Editing an antibody Fv against a bacterial toxin

The target is a bacterial toxin, possibly a single domain of it: MEKKDIDKPEKSNTIVYTIRWNPTKSARLKRIRGVSFEEIIHTKLLYICDHPSRNDQQVFIFDYKGYIWAVPFVIDSEGIFLKTLYPSRKFKKIYKKG

The starting Fv, with its heavy (HC) and light (LC) chains each numbered sequentially: VH: EVQLVQSGAEVKKPGESLKISCKGSGYNFSDGVIGWVRQMPGKGLEWMGDIFLPLDETYYSEKFKVQVTISADKSISTAYLQWSSLKASDTAMYYCARTSLENLLPYAYWGQGTLVTVSS VL: DIVMTQTPLSLSVTPGQPASISCRSSQSLLALIGYNLLHWYLQKPGQSPQLLIYEASNRAEGVPDRFSGSGSGTDFTLKISRVEAEDVGVYYCMQFFLKPYTFGQGTKVEIK

Predicted complex (target, then binder):
Amino acid sequence: MEKKDIDKPEKSNTIVYTIRWNPTKSARLKRIRGVSFEEIIHTKLLYICDHPSRNDQQVFIFDYKGYIWAVPFVIDSEGIFLKTLYPSRKFKKIYKKG
Amino acid sequence: EVQLVQSGAEVKKPGESLKISCKGSGYNFSDGVIGWVRQMPGKGLEWMGDIFLPLDETYYSEKFKVQVTISADKSISTAYLQWSSLKASDTAMYYCARTSLENLLPYAYWGQGTLVTVSS
Amino acid sequence: DIVMTQTPLSLSVTPGQPASISCRSSQSLLALIGYNLLHWYLQKPGQSPQLLIYEASNRAEGVPDRFSGSGSGTDFTLKISRVEAEDVGVYYCMQFFLKPYTFGQGTKVEIK
């Protein structure tokens, strides 16, 4: 018998986007590729571009550990979700011409 | 030192084609992104699209996607905005603007603008 | 598309007095820790736009320190601590996070 209404509690008033990822995948990426999501998000962001083959994804481009790293991501209702990371030889040729 | 110099004002009739230019100097032209911005008379700024010069990849705002073509000739450090068939509603000031690939500073450098007038 | 909304759209200021312009985005412009991809431009009468503030709070080269930017996420503010005659023009916020990039409607600043 409650009327609806609800005013949601105050914490729903401002949308504060977060950056999220799968922690198990981050650990695997660190083991296999030498870099984790926890590390890469604190490095120098160079560019944001469209994913070359997935229309629903964008890519962060970072400079870290002598390489250029690509980090595909999506945006959902909770913010940014990081999908993976890999060294990009294409962007290395663009940003590290020497 | 970095400069973007645009081609001169144009007076055209509906149905005519037009290609306007934006020449960059004072930096390595191929290491940048050139964007195009429209300003209709008395109105605000509208982003039309850009070209990522290292890969010659273009992106168009949906509003402009079939209206214009963005291109570049890197051998002469020049980007282009082109219409195949102008409409009176294309009357506006058109700016090119540049950002470098080494930071996320959008459009720190702007051309002087090209006024395009389309009238019968 | 990310919608950028400026308020006010017009502002008439007594010389030497402060001015404040608000910009709100329809979604967060916080790309990563420390990267709010929101920028401010001034278009003086008869001129091309010029960059004033980048990444919400950093003054572009040559911009006087009476200009400051603040905010994060979806709400941003440009402040001019003491408006001078050379500050007249139209101020635009712009998001550079996701294409298509978008501008606010502009805020015209005049001296009364």

The complex structures, and the binding effects judged from them, are all computed rather than measured.

1. What does LC L98Q do to a design whose leucine rests against target Q58? Prediction: The variant is a far poorer predicted binder than the starting design, which remains the baseline. No reliable binding arrangement emerges, so the glutamine's contacts are unknown. Leucine's nonpolar surface may matter even beside a polar partner.

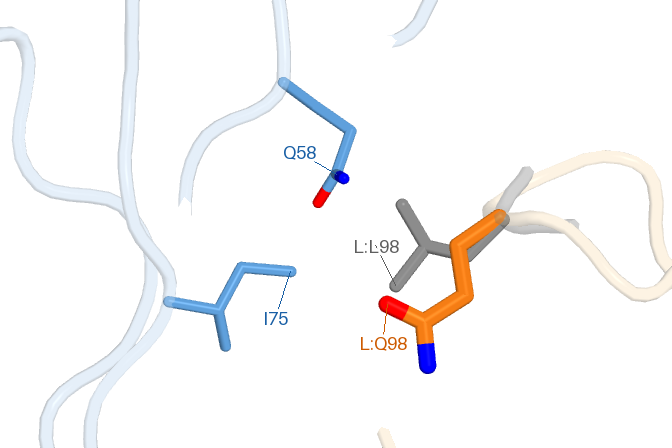
LC L98Q overlaid on the baseline pose near target Q58 and I75, with the old side chain gray, the new one orange and target residues blue. Only one of the repeated predictions is pictured each time, with dashes for its possible hydrogen bonds; the text follows the consensus of the predictions, so the two can differ.

2. HC Y59 grazes target D50, while LC L32 nestles among target I19, I41, L45, F60 and F62. What follows from HC Y59F with LC L32V? Prediction: The pair makes a much poorer predicted binder, with no dependable placement. Valine may be too short to fill that hydrophobic patch, though neither edit is tested alone.

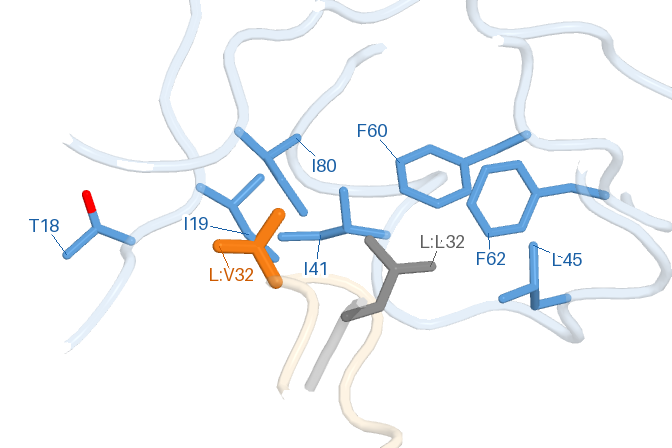
LC L32V overlaid on the baseline pose, with target residues including I19, I41, L45, F60 and F62.

3. How do HC D31Y and LC L37S fare, given that the aspartate forms a salt bridge with target K97 and the leucine brushes target I48? Prediction: This is a far poorer predicted binder, and its position on the target is uncertain. Tyrosine lacks the bridging charge and serine offers less nonpolar surface; either could contribute.

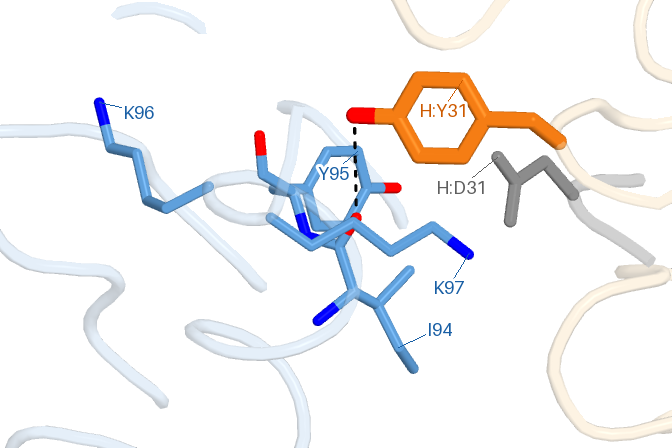
HC D31Y beside target I94, Y95, K96 and K97.

4. LC A31 lightly touches target I19, I48, F60 and I80. What happens with LC A31D? Prediction: A much poorer predicted binder results, without a trustworthy pose. The likely cost is stripping water from a negative charge among hydrophobic side chains that cannot compensate for it.

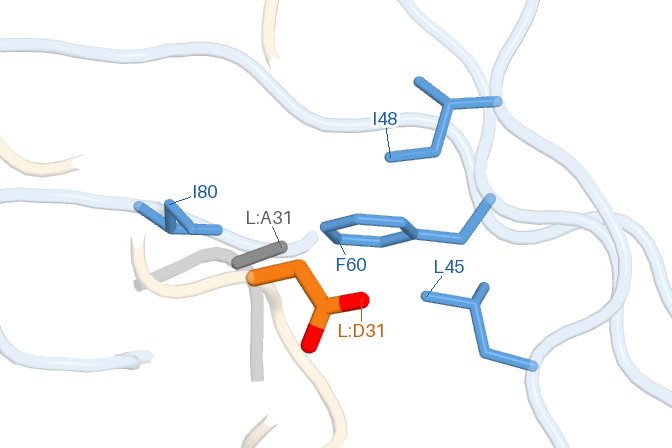
LC A31D overlaid on the baseline pose near target L45, I48, F60 and I80.

5. What about LC A31Y, which replaces the same alanine, near target I19, I48, F60 and I80, with an aromatic residue? Prediction: It too is a far poorer predicted binder than the baseline. Its contacts cannot be assigned reliably, but tyrosine may be too bulky for the space.

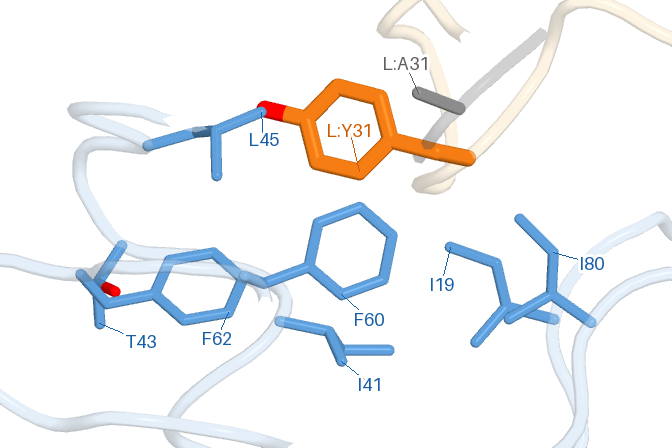
LC A31Y with target residues including I19, I41, L45, F60 and F62.

6. Suppose LC A31P replaces that alanine, while LC K99R replaces a lysine that skims target Y47. What changes? Prediction: The variant is a better predicted binder, and both edits enter the baseline. LC P31 packs against target F60, LC R99 hydrogen-bonds to target Y47, and LC Y35 gains a hydrogen bond to the backbone of target L45. Packing is lost between HC L104 and target L45 and Y47, and between LC F97 and target F73. Compact, nonpolar proline and arginine's hydrogen-bonding reach both plausibly help, but their contributions cannot be separated.

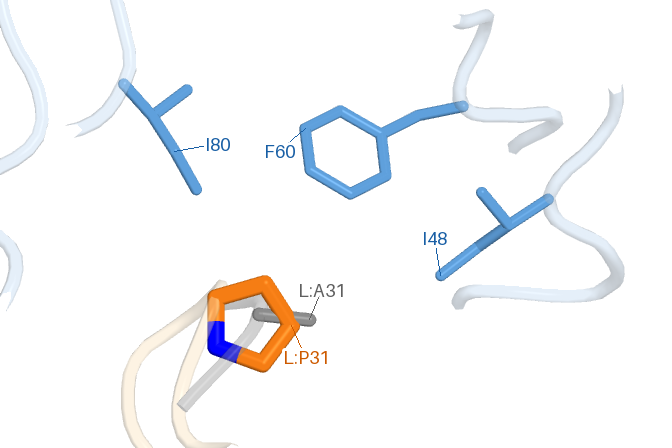
LC A31P beside target I48, F60 and I80.

7. LC L32 sits among target I19, I41, L45, F60 and F62, and LC F97 lies against target I48 and I75. What do LC L32I and LC F97M do together? Prediction: They yield a far poorer predicted binder. The isoleucine packs against only target I19, and the methionine just grazes target I48. LC P31 also loses its packing with target F60, as does LC L98 with target Q58. Both replacements are hydrophobic, so shape probably matters at one or both sites.

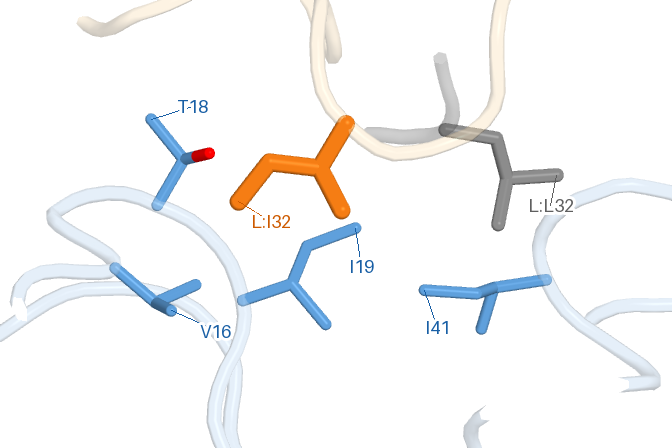
LC L32I near target V16, T18, I19 and I41, with the baseline overlaid on the variant's pose.

8. In the current baseline, HC Y59 leans on target D50, and LC F97 on target I48 and I75. How does HC Y59R with LC F97L compare? Prediction: The combination is a much poorer predicted binder. The arginine packs against and hydrogen-bonds to target Y47, but the leucine only brushes target I48 and Q58. LC L32 no longer packs against target F60, nor LC L98 against target Q58. Removing the LC F97 ring may loosen this region, although the arginine could share responsibility.

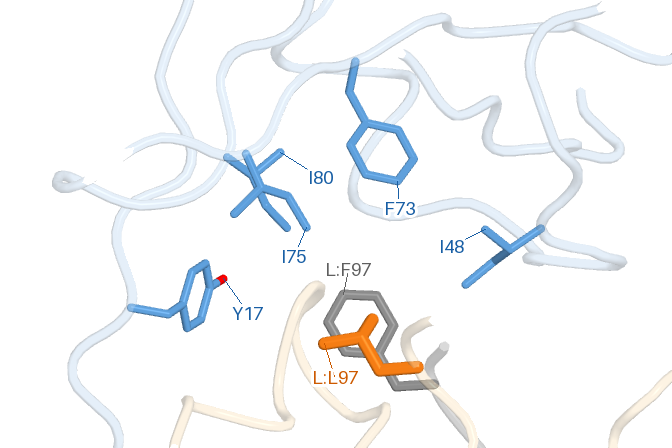
LC F97L among target Y17, I48, F73, I75 and I80.

9. What is the effect of LC A60F, where the alanine has no consistent target contact? Prediction: The variant is a comparable predicted binder and is not kept. HC L104 regains packing with target L45, but the phenylalanine finds no lasting partner, probably because it lies too far from the target.

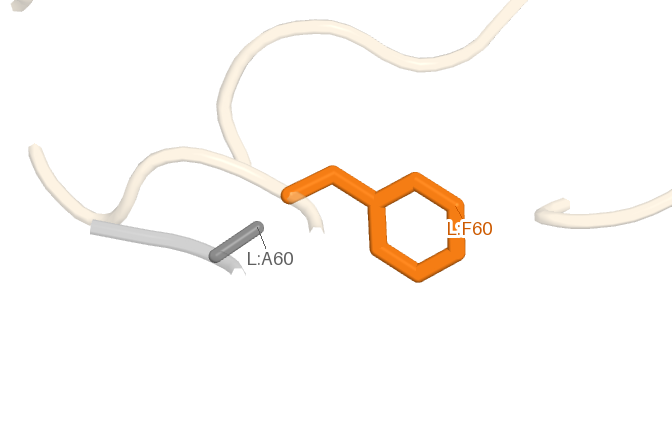
LC A60F, with no target residue close enough to draw.

10. HC F52 presses against target Y47, F91 and I94, while LC I33 just reaches target H42. What comes of HC F52A plus LC I33S? Prediction: The result is a far poorer predicted binder that cannot be placed with confidence. Both edits remove nonpolar bulk, so lost packing at either site is a plausible cause.

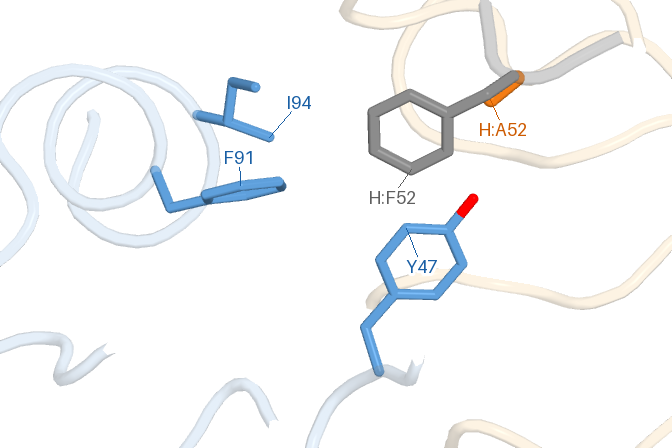
HC F52A overlaid on the baseline pose beside target Y47, F91 and I94.

11. What if HC L101D replaces the leucine lying against target Y95? Prediction: This makes a poorer predicted binder. The aspartate holds no steady contact with the target, presumably because a short, charged side chain favors water over the tyrosine ring.

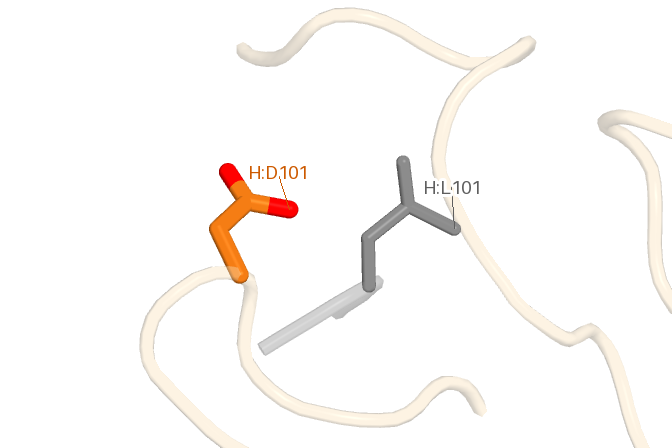
HC L101D, with the baseline overlaid on the variant's pose and no target residue close enough to draw.

12. How does LC I33P play out, where the isoleucine makes glancing contact with target H42? Prediction: It gives a better predicted binder and joins the baseline. The proline settles against target I19, I41 and H42. Its ring restricts the backbone and may hold the loop in a shape that suits this surface.

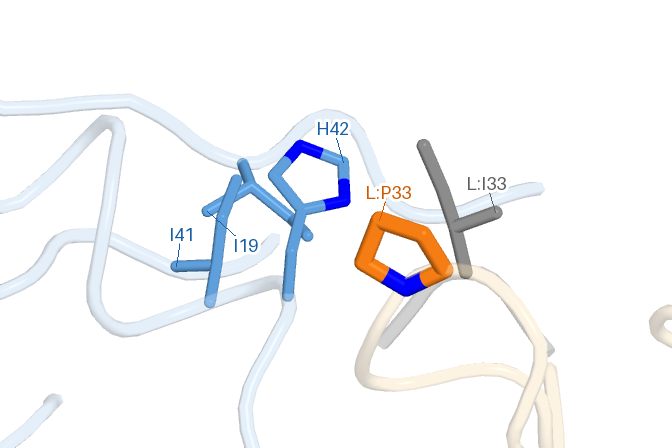
LC I33P beside target I19, I41 and H42.

13. HC D31 pairs with target K97, and HC F52 contacts target Y47, F91 and I94. What happens under HC D31E and HC F52N? Prediction: Against the baseline, this is a poorer predicted binder. The glutamate keeps the salt bridge and adds packing, while the asparagine trades the ring's contacts for a hydrogen bond to target Y47. HC L101 and HC L104 gain packing with target Y47, and LC S28 hydrogen-bonds to the backbone of target I15, but LC P33 loses its packing. Since the bridge survives, the missing ring is the likelier cause, though it is not isolated.

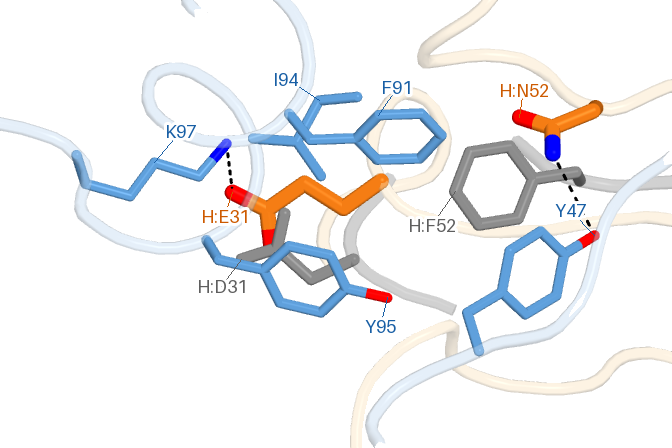
HC F52N and HC D31E with target Y47, F91, I94, Y95 and K97.

14. HC E102 skims target K44, and LC A60 has no regular partner. Where do HC E102D and LC A60F lead? Prediction: They give a similar predicted binder, and the baseline stands. The aspartate lightly touches target K44, L46 and Y95, the phenylalanine again lacks steady contact, and LC P33 loses packing with target I19 and I41. Keeping the charge at a loosely engaged position may explain the tolerance.

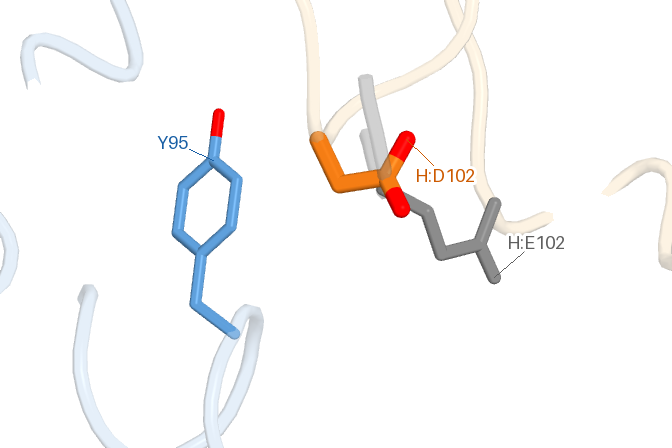
HC E102D near target Y95.

15. What does HC Y59K do where the tyrosine now grazes target D50? Prediction: The variant is a roughly equivalent predicted binder and is not adopted. The lysine packs against target D50 and forms a salt bridge with it. These added contacts do not explain the unchanged outcome, though the cost of drawing charges out of water may offset them.

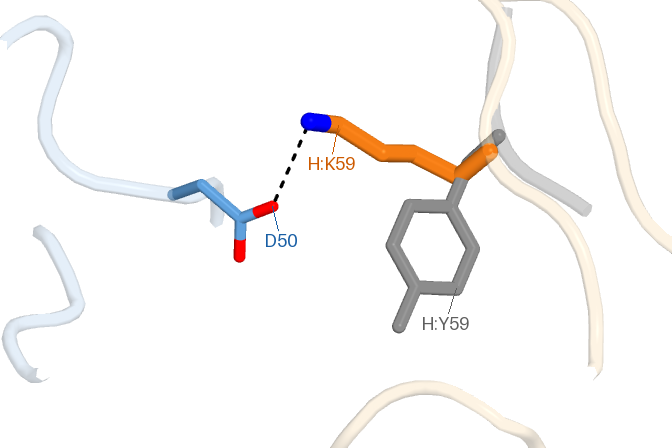
HC Y59K beside target D50.

The best design carries LC A31P, LC I33P and LC K99R, and is a far better predicted binder than the start, with a confidently modelled interface: VH: EVQLVQSGAEVKKPGESLKISCKGSGYNFSDGVIGWVRQMPGKGLEWMGDIFLPLDETYYSEKFKVQVTISADKSISTAYLQWSSLKASDTAMYYCARTSLENLLPYAYWGQGTLVTVSS VL: DIVMTQTPLSLSVTPGQPASISCRSSQSLLPLPGYNLLHWYLQKPGQSPQLLIYEASNRAEGVPDRFSGSGSGTDFTLKISRVEAEDVGVYYCMQFFLRPYTFGQGTKVEIK

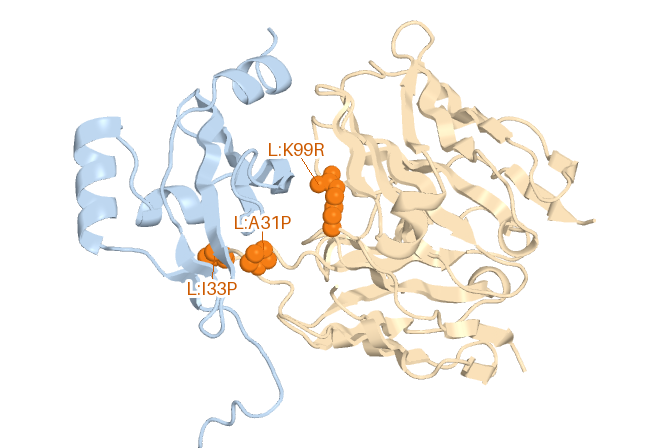
The final complex, with the target pale blue, the binder pale orange and side chains that differ from the start as orange spheres.

What does this target want from a binder? The predictions favor closely fitted nonpolar side chains. Compact prolines at LC 31 and LC 33 flank LC L32, and together they cover target I19, I41, H42, L45, F60 and F62. Of the retained edits, only LC I33P shows its benefit alone. Nearby, the favored design places aromatic LC F97 against target I48, F73 and I75, and LC L98 against target Q58 and I75. Aromatic HC F52 meets target Y47, F91 and I94, with HC P54 and HC L55 also against target I94. HC L101 covers target Y95, and HC L104 covers target L45 and L46.

Polar contacts complete the modelled interface. Acidic HC D31 pairs with target K97, LC R99 hydrogen-bonds to target Y47 and the backbone of target I48, LC Y35 to the backbone of target L45, and LC Q27 to target Y17.

The predictions argue against aspartate or bulky tyrosine at LC 31, glutamine at LC 98 and aspartate at HC 101. Less certainly, because the edits come in pairs, they disfavor reshaping LC L32 or removing the rings of LC F97 and HC F52. Neither extra bulk at LC 60 nor a salt bridge from HC 59 brings a clear predicted gain.